Scientist: A proline set within a helix marks this site on the target, a YgjP-like metallopeptidase domain-containing protein from an unclassified Syntrophus.

The target sequence is: MIKKCEAVARAPLAVRPDTIELPALGESWRIDYLPTNTRRVGVMMEQPGRLTVYGAVADHGACLAVLKRWLKRRTREELVPWLAMLAGQGGFTFNEVLVRGQKTRWASCSSKGTISLSYKLLFLERHLVRYVLLHELCHTVCMNHSPRFWTLLSRYEPECRAIRRRMRGDWRRVPVWVEDTGN

The starting 90-residue minibinder is: SLAERFERRVGRESLEEHLAQLDSDVRYGLMSAEDAERMKAEFRAARGDPEELARLVLFVNRRYFPNIRYANYDGEFSPAEFEALERAYA

How do they meet?

Colleague: The binder's second helix and the loop after it lie against the target helix carrying that proline, Pro81. A later binder loop follows the target's Phe92 to Arg100. All structures and outcomes here are model predictions, untested by experiment. Each design is compared with the best so far, the incumbent.

Scientist: What does Ala20→Val do in the binder's second helix?

Colleague: It is predicted to diminish binding. Both side chains only graze the target's Glu77, while the binder's Ser24 loses its packing against Glu77 and its Phe65 loses target Pro81. Valine's branching may unsettle the helix.

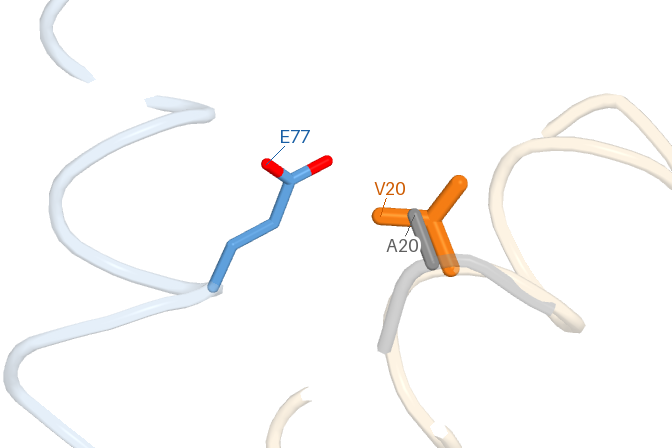
Ala20→Val beside target Glu77, with the old side chain gray, the new one orange and target residues blue. These views use one predicted model apiece and draw its polar contacts as dashes; the description keeps to bonds found in a majority of the models.

Scientist: And Leu30→Gln, in the loop after that helix?

Colleague: Predicted binding diminishes sharply. Leucine rests on a nonpolar patch of the target formed by Pro81, Ala84 and Met85. With glutamine, no reliable binding arrangement emerges. A polar amide probably suits that patch poorly.

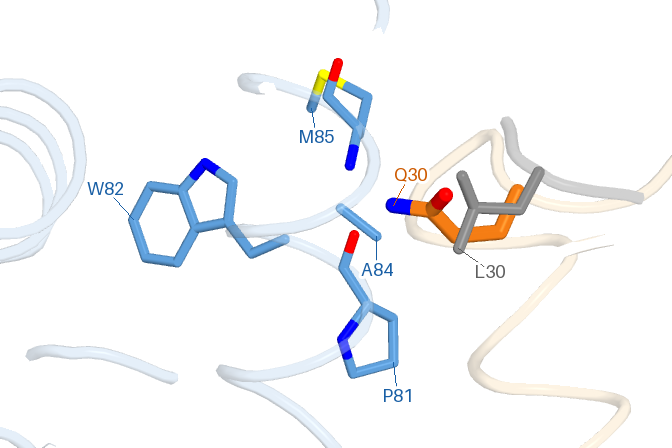
Leu30→Gln overlaid on the earlier design's pose, with target Pro81, Trp82, Ala84 and Met85.

Scientist: What about Leu30→Lys/Tyr70→Leu, with one swap in each loop?

Colleague: The pair is predicted to diminish binding greatly, and the binder's placement becomes uncertain. Lysine puts a charge where leucine covered the nonpolar patch, while the other swap removes a ring lying against the target's Asn95. This design cannot separate their effects.

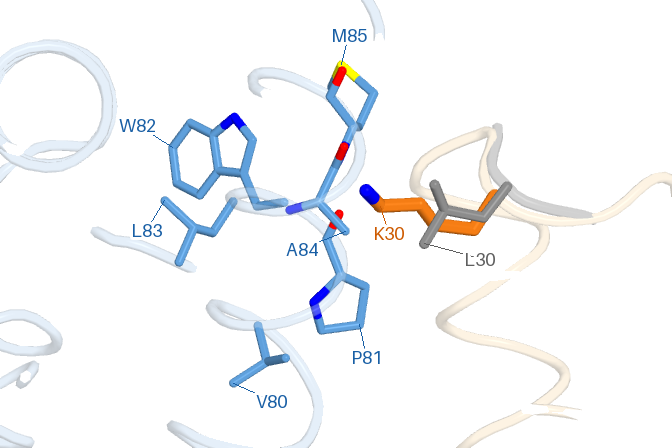
The Leu30→Lys swap overlaid on the earlier design's pose, with target Val80 through Met85.

Scientist: How does Leu30→Phe fare?

Colleague: A large drop in binding is predicted, again without a dependable pose. Phenylalanine is hydrophobic too, so leucine's fit against target Pro81, Ala84 and Met85 seems to depend on size and shape as well.

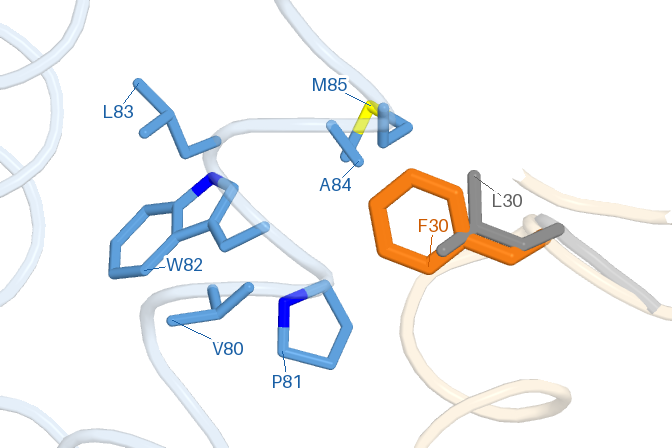
Leu30→Phe overlaid on the earlier design's pose, with target Val80 through Met85.

Scientist: What happens with Phe82→Ala, in the binder's fifth helix?

Colleague: This swap is predicted to boost binding, and the design becomes the incumbent. Neither residue holds a steady contact with the target. Elsewhere, the binder's Asp74 gains a salt bridge to target Arg100 and packing against Arg76 and Leu98. The smaller side chain may let that loop settle differently.

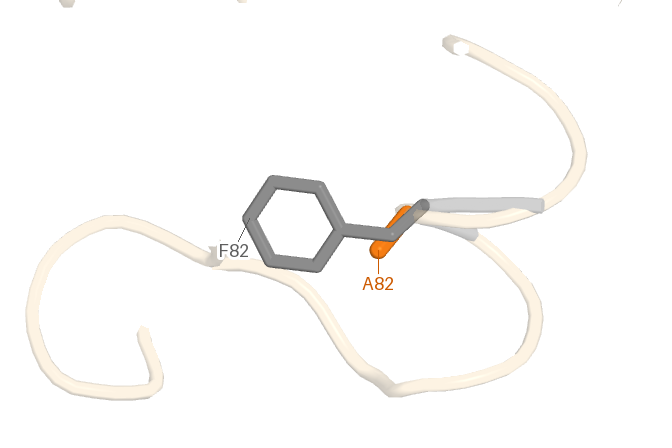
Phe82→Ala, with no target residue near enough to be drawn.

Scientist: With Ala82 in place, what does Asp25→Met do in the second helix?

Colleague: It boosts predicted binding and is carried forward. The contacts do not explain why. Aspartate skims the target's Pro81, methionine makes no lasting contact, and the binder's Gln21 and Asp74 both lose interactions. Removing a charge near a nonpolar surface may help, as may methionine's greater preference for helices.

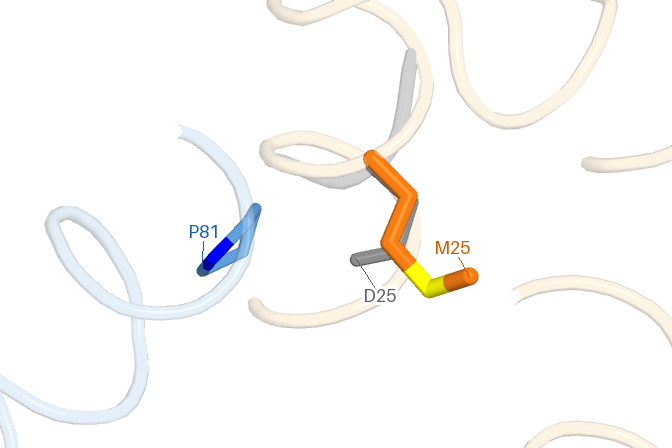
Asp25→Met near target Pro81.

Scientist: What about Leu30→Tyr?

Colleague: Binding is predicted to diminish steeply. Leucine's contacts with target Pro81, Ala84 and Met85 give way to a complex that cannot be placed with confidence. As with phenylalanine, a broad ring probably fits poorly.

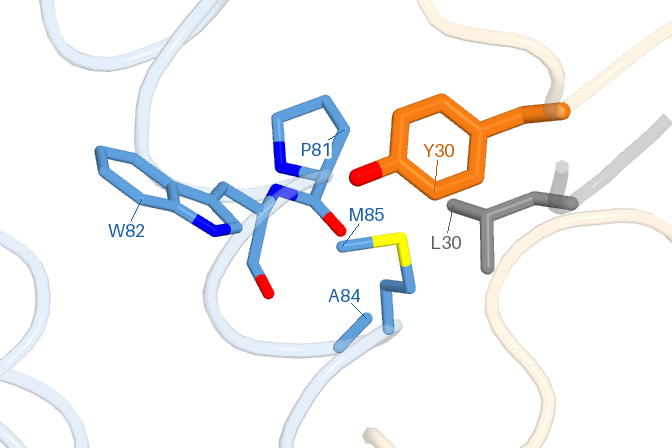
Leu30→Tyr with target Pro81, Trp82, Ala84 and Met85.

Scientist: And Ala20→Lys, in the second helix?

Colleague: That is predicted to diminish binding. Lysine reaches the target's Met45 and Glu77, where alanine only brushed Glu77, and the binder's Asn72 gains contact with target Glu96. The added contacts do not account for the loss, but valine and lysine together suggest that this position prefers a small residue.

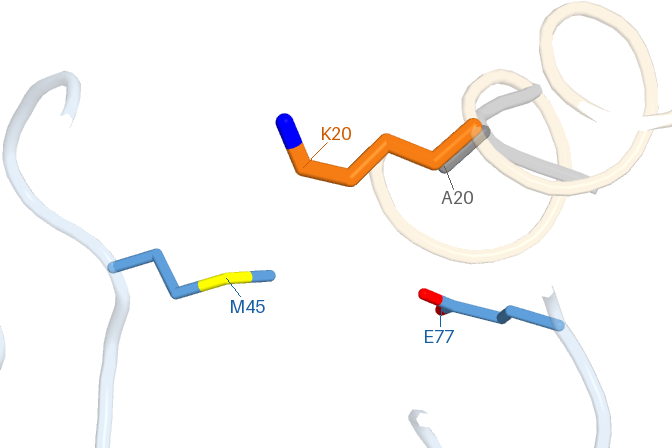
Ala20→Lys with target Met45 and Glu77.

Scientist: What comes of Phe65→Tyr/Asp74→His, both in the later loop?

Colleague: Predicted binding is essentially unchanged, so the incumbent stays. Tyrosine keeps phenylalanine's contact with target Ala84 and adds Val80. Histidine leans against target Arg76, Val80 and Val97, giving up aspartate's salt bridges to Arg76 and Arg100 and the hydrogen bonds to Val99 and Arg100. New packing may offset lost polar bonds, though neither swap is isolated.

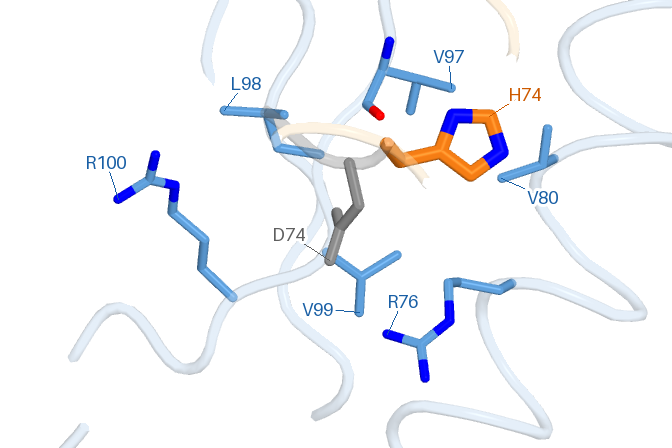
The Asp74→His swap with target Arg76, Val80 and Val97 through Arg100.

Scientist: And Gln21→Tyr/Phe65→Leu, in the second helix and the later loop?

Colleague: Together they are predicted to boost binding, giving a new incumbent. Glutamine only skirts target Arg76, Glu77 and Pro81, whereas tyrosine settles against Glu77 and Pro81. Leucine has less contact with target Ala84 than phenylalanine did. The binder's Asp74 also loses its Val99 hydrogen bond and Arg100 salt bridge, and its Asn67 leaves target Thr93. An aromatic ring against proline is often favorable, but the credit belongs to the pair.

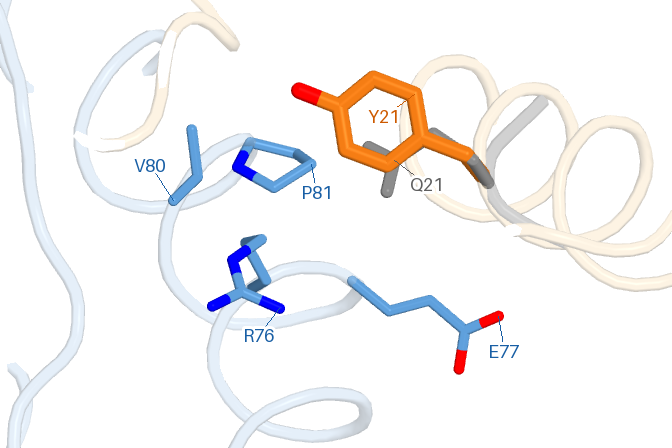
The Gln21→Tyr swap with target Arg76, Glu77, Val80 and Pro81.

Scientist: Building on that, what does Ile68→Val do in the later loop?

Colleague: The prediction is diminished binding. Isoleucine touches the target's Phe94 and Glu96, while valine, one carbon smaller, keeps only Phe94. The binder's Asn72 and Asp74 gain hydrogen bonds to target Glu96 and Val99, which apparently do not make up for the lost reach.

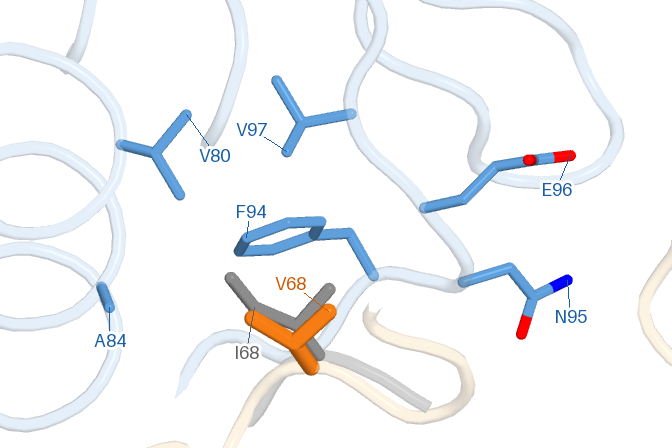
Ile68→Val with target Val80, Ala84 and Phe94 through Val97.

Scientist: How about Ser24→Val, in the second helix?

Colleague: This is predicted to diminish binding. Serine hydrogen-bonds to the backbone of target Glu77. Valine contacts target Glu78 and Pro81 instead, and binder Asn72 and Asp74 gain the same bonds as before. A proline cannot donate a helical hydrogen bond, which typically frees the carbonyl four residues earlier. Serine's hydroxyl plausibly satisfies that oxygen, as valine cannot.

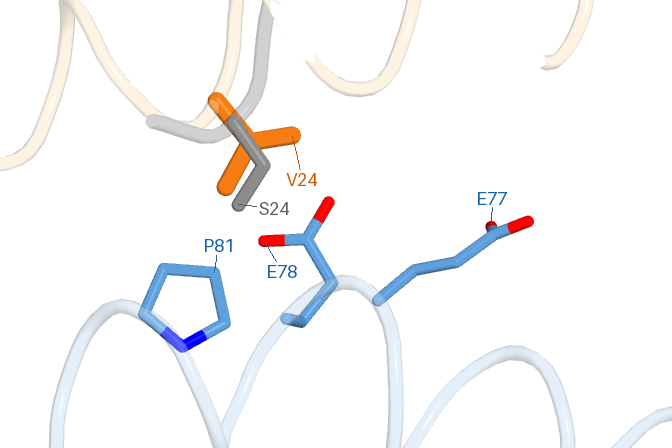
Ser24→Val with target Glu77, Glu78 and Pro81.

Scientist: What if Met25→Asp restores the starting residue there?

Colleague: Predicted binding diminishes heavily. In this incumbent, methionine does rest against target Pro81, which aspartate scarcely reaches. The binder's Tyr21 moves off Pro81 toward target Arg76, and its Asn67 loses target Ala87 and Phe92, although its Ser24 gains a bond to Glu78. Both directions of this swap favor methionine, suggesting that a nonpolar neighbor suits the proline.

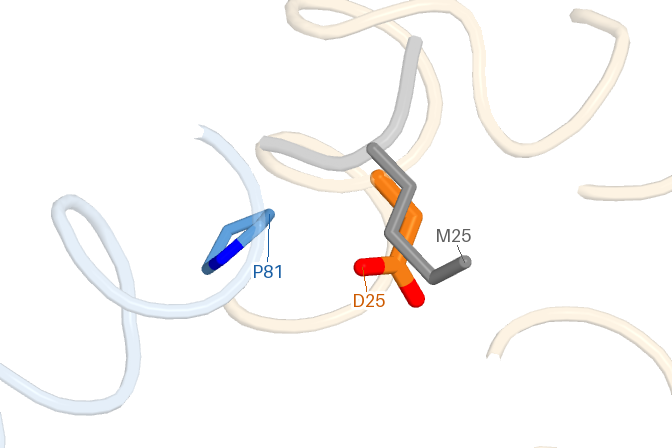
Met25→Asp near target Pro81.

Scientist: What does Tyr70→Leu do by itself?

Colleague: It is predicted to diminish binding severely. The backbone hydrogen bond with target Asn95 survives, but side-chain contact shifts from Asn95 to Glu96. The tyrosine ring therefore seems to supply something that backbone pairing does not. This swap may also have contributed to the earlier loss alongside Lys30.

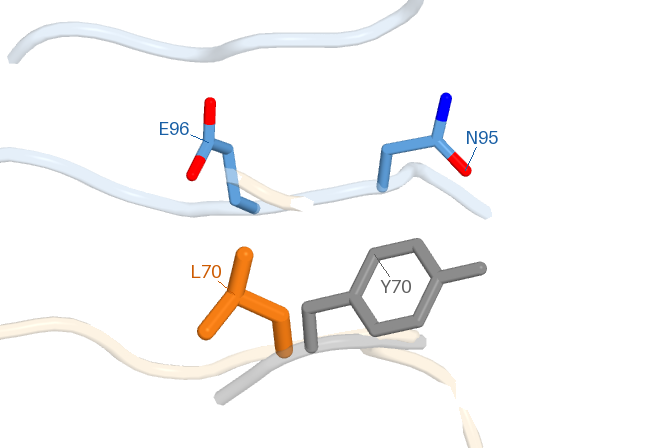
Tyr70→Leu with target Asn95 and Glu96.

Scientist: And Tyr28→Leu, in the second helix?

Colleague: A major loss of binding is predicted. Tyrosine spans target Pro81, Trp82 and Met85 and hydrogen-bonds to Arg126. Leucine keeps only Pro81 and Trp82, and the binder's Leu30 loses target Ala84, though its Asn72 gains a bond to Glu96. The ring's reach and its hydroxyl may both matter.

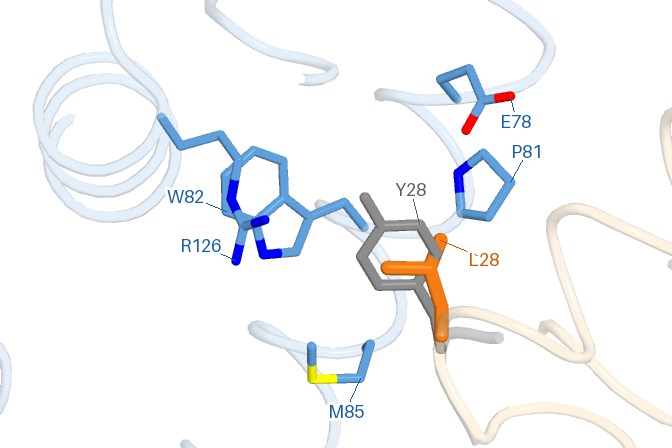
Tyr28→Leu with target Glu78, Pro81, Trp82, Met85 and Arg126.

Scientist: Which design is best overall?

Colleague: The one carrying Gln21→Tyr/Asp25→Met/Phe65→Leu/Phe82→Ala. It is predicted to bind far better than the start, with a confidently modelled interface.

Its sequence is: SLAERFERRVGRESLEEHLAYLDSMVRYGLMSAEDAERMKAEFRAARGDPEELARLVLFVNRRYLPNIRYANYDGEFSPAEAEALERAYA

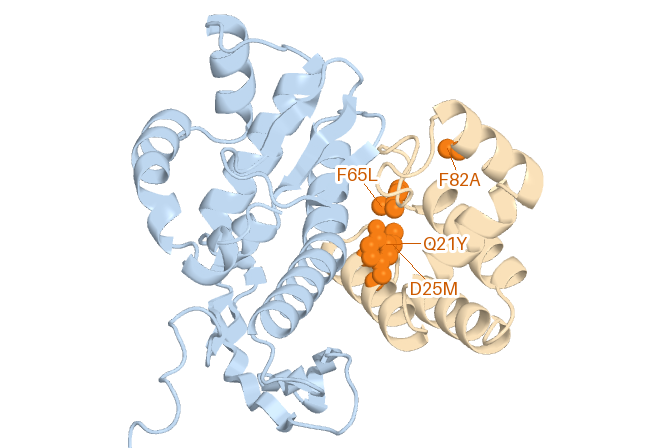
The final complex, with the target pale blue, the binder pale orange and side chains that differ from the start as orange spheres.

Scientist: So what does this target want from a binder?

Colleague: The predictions favor nonpolar cover around the target's Pro81. The binder supplies it with leucine at 30, tyrosine at 28, methionine at 25 and tyrosine at 21, though that last residue arrives only together with Leu65. Serine at 24 offers a hydroxyl to the backbone of target Glu77, while the binder's Glu17 and Arg27, never varied, form salt bridges with target Arg73 and Glu78.

In the later loop, the predictions favor isoleucine at 68 and tyrosine at 70, within a stretch whose backbone pairs with target Phe94 and Asn95. Binder positions 65 and 74 appear more tolerant, judging only from paired swaps, and alanine is preferred at 20 and 82. The models argue against polar or aromatic residues at 30, aspartate at 25, valine at 24, larger residues at 20, and smaller side chains at 28, 68 and 70.